# Side-chain changes in a nanobody against PTS mannitol transporter subunit IIB

The target was subunit IIB of the mannitol transporter from the bacterial phosphotransferase system (PTS). Its site combined hydrophobic helix residues with neighbouring loops.

Target sequence: MKIMAVCGSGLGSSFMVEMNIKKVLKKLDINAEVTHADLASATPDQADLFVMTKDLAASSGIPNDKLVILNNIIDINDLEAKLVEYFAKH

Starting nanobody (VHH): EVQLVESGGGLVQPGGSLTLSCAASGFLFTIFMMAWYRQAPGKKRELVAGIRVGGSTDYDDSVKGRFTISRDNAKNSVYLQMNSLRAEDTAVYYCARIEVGSGTWEADVWGQGTLVTVSS

Structure prediction before any mutation:
Amino acid sequence: MKIMAVCGSGLGSSFMVEMNIKKVLKKLDINAEVTHADLASATPDQADLFVMTKDLAASSGIPNDKLVILNNIIDINDLEAKLVEYFAKH
Amino acid sequence: EVQLVESGGGLVQPGGSLTLSCAASGFLFTIFMMAWYRQAPGKKRELVAGIRVGGSTDYDDSVKGRFTISRDNAKNSVYLQMNSLRAEDTAVYYCARIEVGSGTWEADVWGQGTLVTVSS
């Protein structure tokens, strides 16, 4: 399974979200490949799941069933809750 | 520590019934698919039944209509109800946690197994 963190500008933000995804996955005991990209580079075929903010998701062209929408990119608890909710629907 | 502990195995007559239980601990049970496998002496370990997070199930053709897998998320437990047991059902039965995102029933955690013997 491949997960991609997407940010609109500044590679630091997408890298931070990628690192937080890795921390959450380790806590949940889930194996997945995690990468990051800017919005211009992200296409639906590049990953199984995309993690981004609402503003970016509206512009992304990524299907909603492949999206996890963050309220705040630094809030690791929000990220964890959203990922748990995603995995619970499978 | 991630653990799966099976119980409920034993000796039963042909046509009898048995319920296997698997207690899970050390991980967030509700987000994992779970399965039962079995291994008869001298044979490879084979999938018997699987249950998805949402509760949908798959069965090996040899047990359809006789076996029922279920889960109780409140108790972190998986069950296998085995009815109309036959001699060929004799095996060690293993509880398994399924690897997230594998797209298959491939296990990443195994229990110790519980022996089921079907004999007159």

All structures and shifts in binding were predicted by computation, and none was checked by measurement. Numbering runs sequentially along each chain, not by an antibody scheme.

In the starting binder's CDR1, Leu28 rested on target Val84, and Ile31 lay against target Leu28, Ile30, Phe87 and Ala88. Val53 in CDR2 met target Ala88. In CDR3, Arg97 paired with target Asp29, and Val100 covered target Ile30 and Phe87. Each candidate was built from and compared with the reference, the best design up to that point. All changes were in the binder.

## Arg97→Ile and Gly101→Asp

Arg97 formed a salt bridge with target Asp29, while Gly101 grazed target Met1. Binding was predicted to be looser than the reference's. No reliable pose emerged. Removing a positive charge and adding a negative one may have suited the acidic Asp29 poorly.

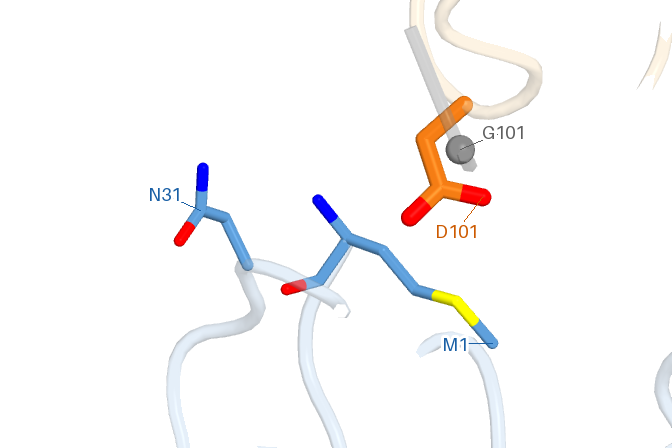
Gly101→Asp on the reference pose near target Met1 and Asn31, with the old side chain gray, the new one orange and target residues blue. Only one of the repeated predictions is pictured each time, with dashes for its possible hydrogen bonds; only those that persist from model to model count as bonds in the text.

## Ile31→Val and Val53→Glu

Ile31 sat in the target's hydrophobic patch, and Val53 touched target Ala88. In the prediction, this candidate looked like a worse binder than the reference. It could not be placed confidently; either the shorter side chain or the new charge could have been responsible.

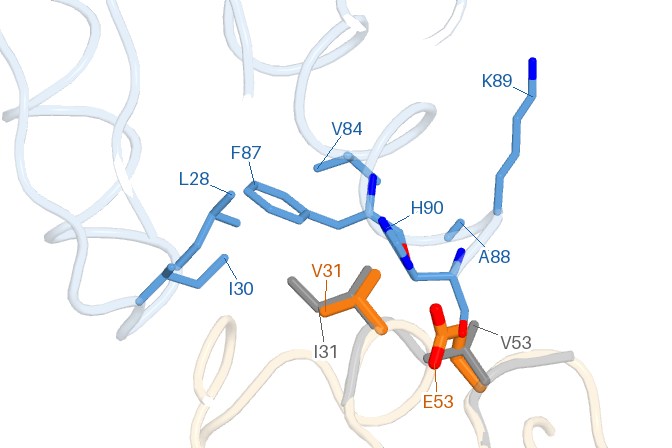
Ile31→Val and Val53→Glu on the reference pose, near target Leu28, Ile30, Phe87 and Ala88.

## Val53→Glu

Val53, the neighbour of target Ala88, was now replaced alone. The change was predicted to lower affinity. The pose was again uncertain, but a carboxylate would probably gain little beside alanine's methyl group to repay the cost of shedding water.

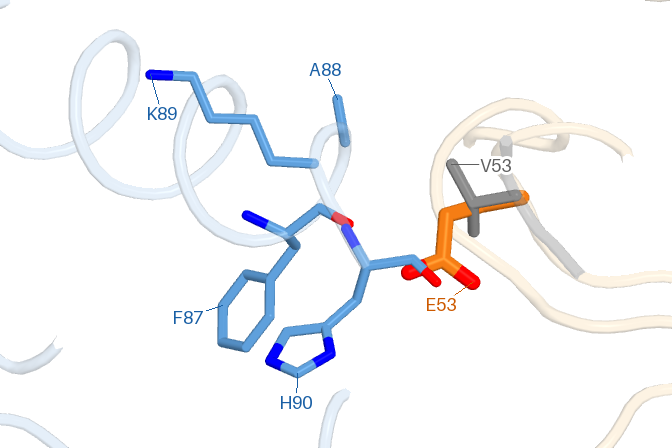
Val53→Glu on the reference pose, near target Ala88 and His90.

## Met33→Gly and Val53→Pro

Met33 in CDR1 had no lasting target contact, and Val53 leaned on target Ala88. The candidate far outperformed the reference in predicted binding and replaced it. Pro53 reached target His90 as well as Ala88, and binder Ile31 gained target Val84. Proline's nonpolar ring may have steadied CDR2, while removing methionine may have let CDR1 settle closer. Neither change was tested alone.

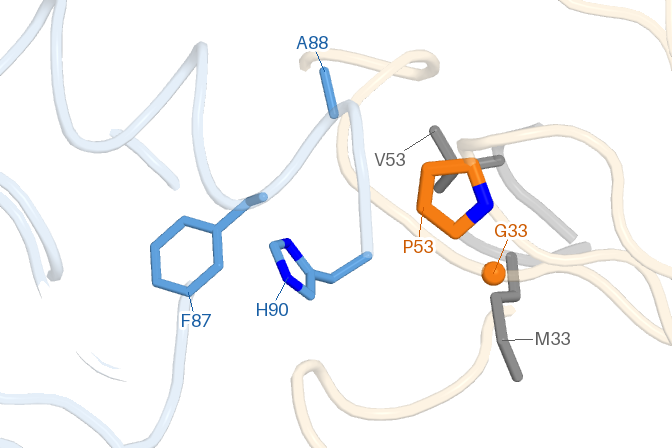
Val53→Pro and Met33→Gly with target Phe87, Ala88 and His90.

## Asp108→Leu

Asp108 in CDR3 made no consistent contact with the target. Modelled binding was tighter than the reference's, so the change was carried forward. Leu108 only brushed target Asn31, but binder Glu99 gained a hydrogen bond to that residue. The benefit may therefore have been indirect, through a repositioned CDR3.

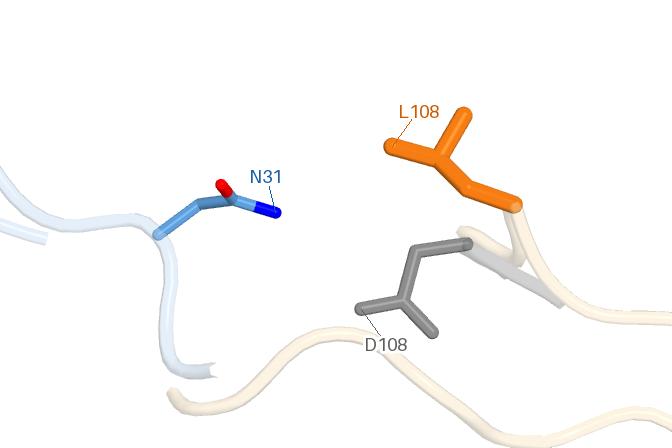
Asp108→Leu with target Asn31.

## Gly101→Met

Gly101 in CDR3 lay just within reach of target Met1. The modelled candidate looked like a much worse binder than the reference. Met101 found no stable partner, and the binder adopted a different pose. Glycine permits backbone angles that other residues resist, and the loop may have needed that freedom.

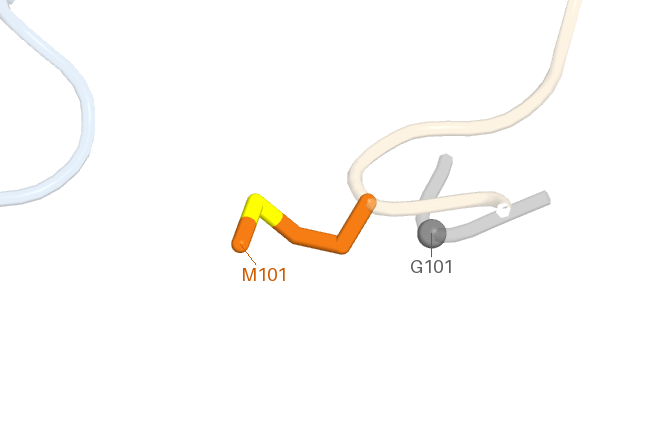
Gly101→Met, with the earlier binder overlaid on the candidate's pose.

## Glu99→Ser and Gly101→Leu

Glu99 hydrogen-bonded to target Asn31, and Gly101 skimmed target Met1. Together, the changes were predicted to lower affinity sharply. Ser99 lost the bond, although Leu101 packed against target Met1, Tyr86, Phe87 and His90. The added hydrophobic contact apparently could not offset a lost polar bond, a strained loop, or both.

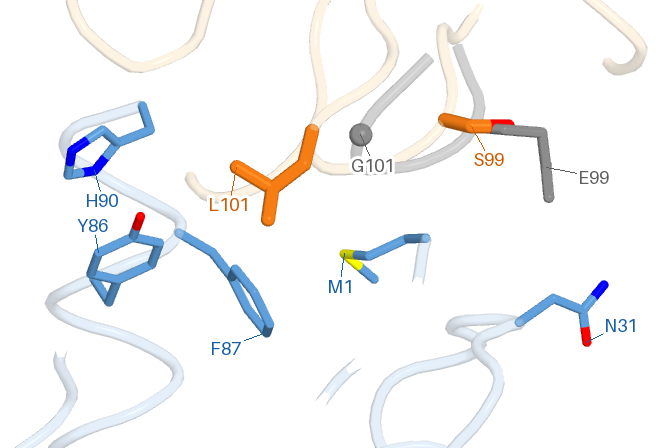
Gly101→Leu and Glu99→Ser with target Met1, Asn31, Tyr86, Phe87 and His90.

## Thr30→Trp

Thr30 in CDR1 made only glancing contact with target Ala88. The candidate fell far short of the reference in computed binding. Trp30 lay on target Val84 and Ala88, but binder Ile31 lost target Ile30 and Val84. The bulky indole probably made its own contacts at the cost of unseating its neighbour.

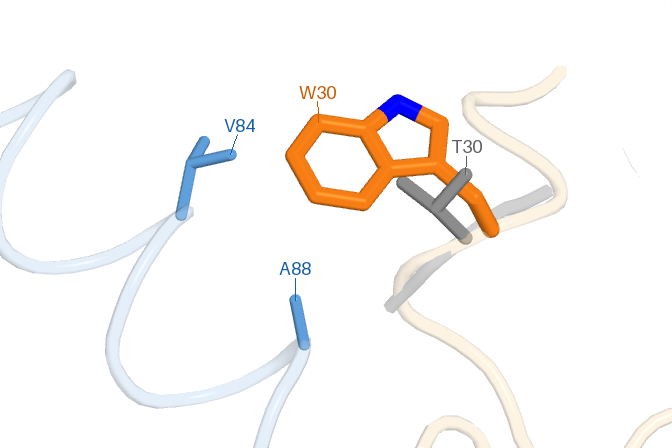
Thr30→Trp with target Val84 and Ala88.

## Ile31→Leu and Gly101→Trp

Ile31 contacted target Leu28, Ile30, Val84, Phe87 and Ala88, whereas Gly101 scarcely met target Met1. Predicted binding was far looser than the reference's. With no dependable pose, contacts could not explain the result or divide it between the changes.

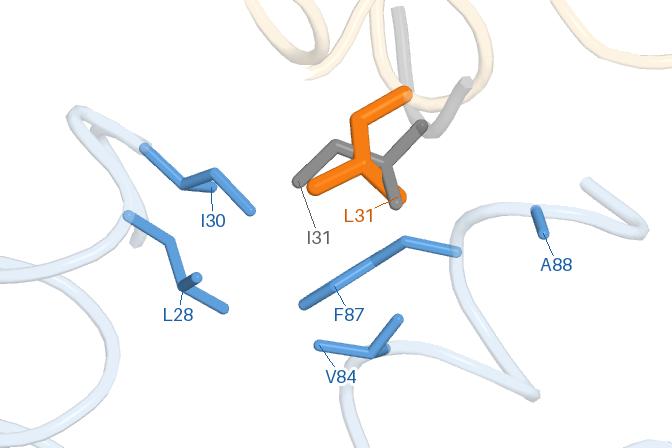
Ile31→Leu with target Leu28, Ile30, Val84, Phe87 and Ala88.

## Pro53→Gly and Glu99→Asp

Pro53 rested against target Ala88 and His90, and Glu99 bonded to target Asn31. This candidate looked like a far poorer binder than the reference in the prediction. Its placement was unresolved. Glycine may have sacrificed the ring's packing and rigidity, and aspartate, one methylene shorter than glutamate, may have failed to reach target Asn31.

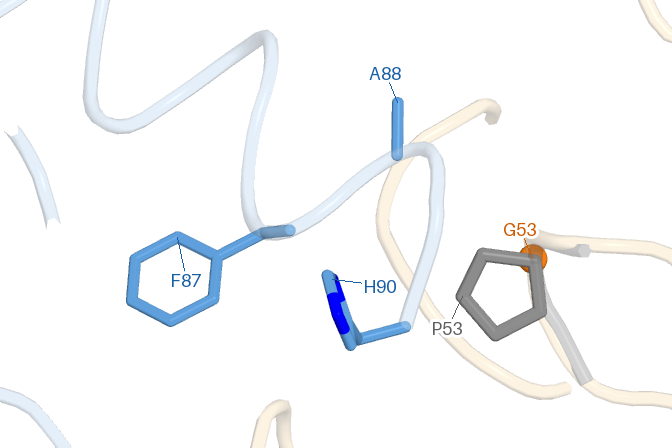
Pro53→Gly on the reference pose, near target Phe87, Ala88 and His90.

## Ile31→Leu

Ile31, which spanned the target's hydrophobic patch, was exchanged for its isomer with no other change. The computed effect was a large drop in affinity. Leu31 kept target Leu28, Val84, Phe87 and Ala88 but lost target Ile30. Because the isomers share size and nonpolar character, the patch seemed to select for shape, favoring isoleucine's branch next to the backbone.

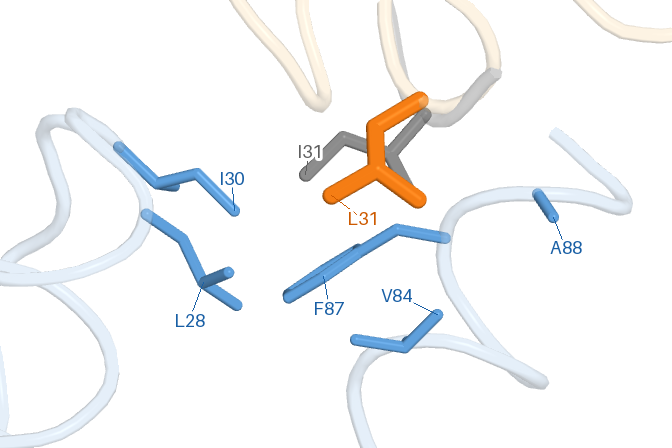
Ile31→Leu among target Leu28, Ile30, Val84, Phe87 and Ala88.

## Gly54→Ala and Gly103→Ser

Gly54 in CDR2 lightly touched target Ala88 and Lys89, while Gly103 in CDR3 had no regular target partner. The candidate was predicted to outperform the reference, and both changes were kept. Ala54 packed against target Lys89, binder Phe32 gained target Ile30, and Ser103 made no persistent contact. The added methyl group plausibly filled a small gap, though an indirect contribution from Ser103 could not be excluded.

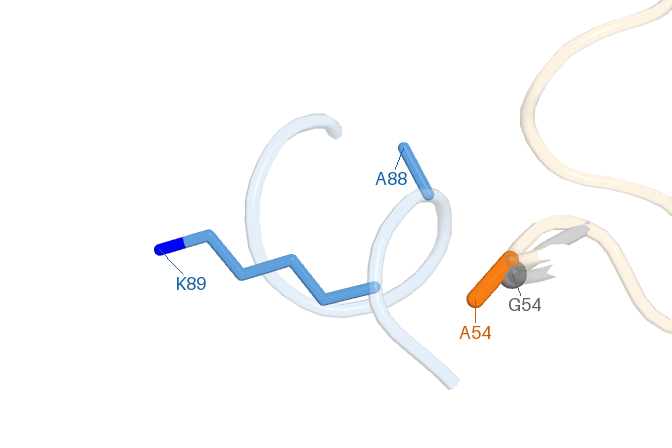
Gly54→Ala with target Ala88 and Lys89.

## Gly33→Thr and Thr104→Gly

Neither Gly33 in CDR1 nor Thr104 in CDR3 steadily engaged the target. Binding was expected to be looser than the reference's. The new residues did not engage it either, but binder Phe32 lost target Ile30. A side chain at position 33 may have shifted its neighbour, or Gly104 may have made CDR3 too mobile.

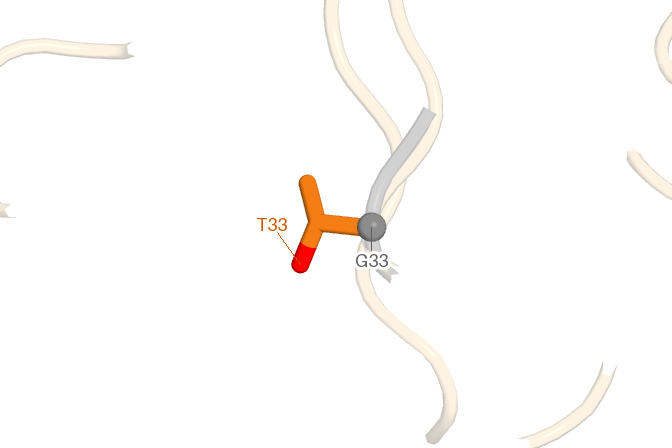
Gly33→Thr in the binder.

## Leu28→Phe and Arg97→Leu

Binder Leu28 sat on target Val84, and Arg97 was paired with target Asp29. As modelled, the candidate looked like a much weaker binder than the reference. No trustworthy pose was found. Leucine cannot form a salt bridge, so losing that pairing was a likely cost, as with Arg97→Ile, but the larger Phe28 may also have fitted badly.

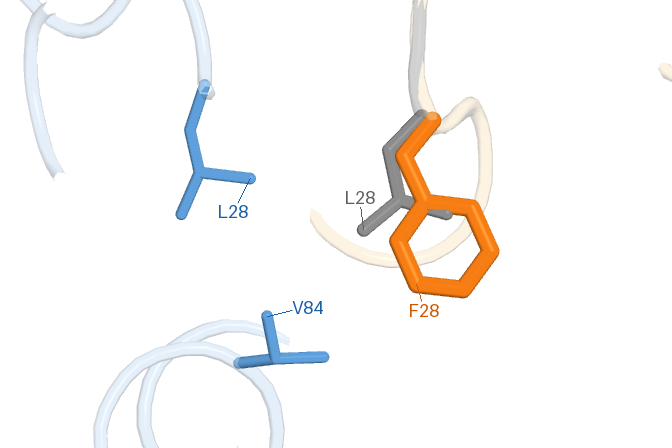
Binder Leu28→Phe on the reference pose, near target Leu28 and Val84.

## Gly101→Val

Gly101 still made only marginal contact with target Met1. Its replacement was predicted to reduce affinity. Val101 did pack against target Met1 and Phe87, so the contacts alone did not explain the loss. A backbone preference for glycine would fit this and every other substitution tried here.

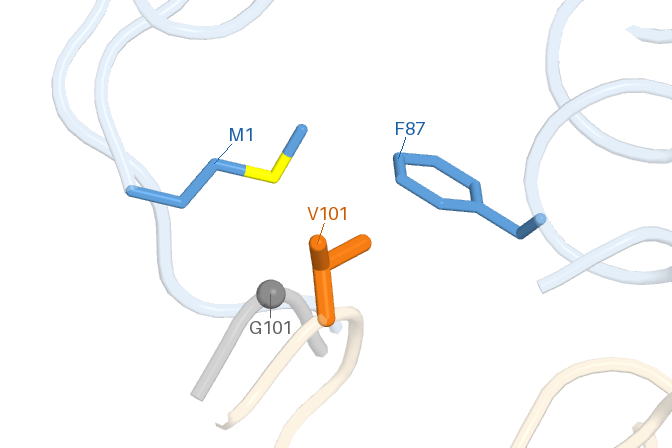
Gly101→Val with target Met1 and Phe87.

## Glu99→Ala

Glu99 supplied CDR3's hydrogen bond to target Asn31. The candidate underperformed the reference in predicted binding. Ala99 had no stable target contact. Since a methyl group cannot accept a hydrogen bond, this isolated change suggested that the polar link was useful.

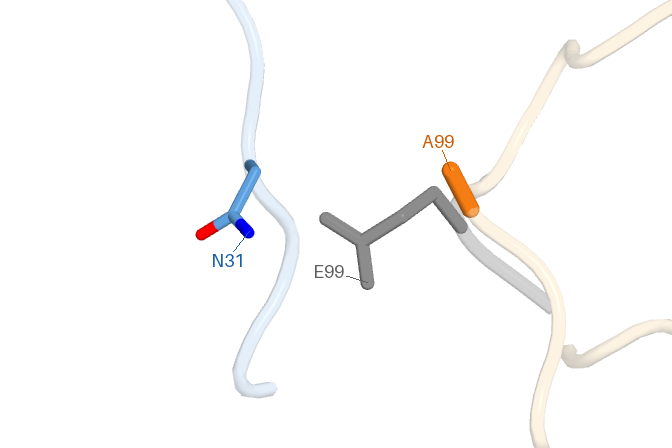
Glu99→Ala with target Asn31.

## The overall best design

The best design carried Met33→Gly, Val53→Pro, Gly54→Ala, Gly103→Ser and Asp108→Leu. It was predicted to bind far better than the start, with a confidently modelled interface.

Final sequence: EVQLVESGGGLVQPGGSLTLSCAASGFLFTIFGMAWYRQAPGKKRELVAGIRPAGSTDYDDSVKGRFTISRDNAKNSVYLQMNSLRAEDTAVYYCARIEVGSSTWEALVWGQGTLVTVSS

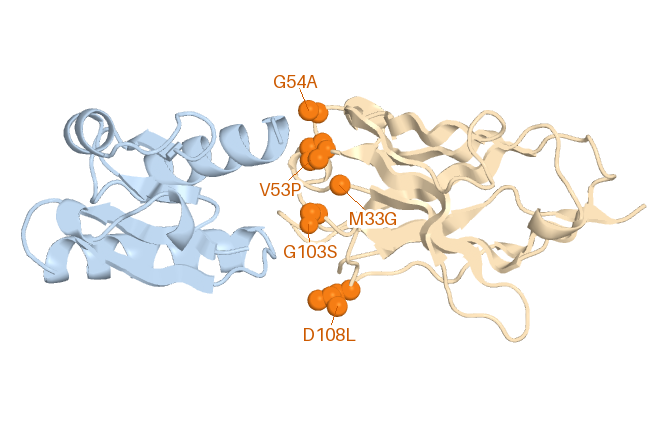
The whole final complex, with the target pale blue, the binder pale orange and side chains that differ from the start as orange spheres.

## What this target wants from a binder

The predictions favored a closely fitted hydrophobic centre. Binder Ile31 covered target Leu28, Ile30, Val84, Phe87 and Ala88, supported by the binder's aliphatic Leu28 and Val100 and aromatic Phe32. In CDR2 they favored compact nonpolar residues: Pro53 against target Ala88 and His90, and Ala54 against target Lys89.

At the target's polar loop, they favored long side chains, with binder Arg97 pairing with target Asp29 and binder Glu99 bonding to target Asn31. Leucine was preferred to aspartate at binder position 108. Support for the binder's Leu28, Gly33, Pro53, Ala54, Arg97 and Ser103 came only from paired changes.

The changes to avoid, according to the predictions, were a negative charge at binder position 53, tryptophan at 30, a reshaped side chain at 31, a shortened one at 99, and any of the tested replacements for Gly101. Extra contact appeared to help only when the existing packing and loop geometry were preserved.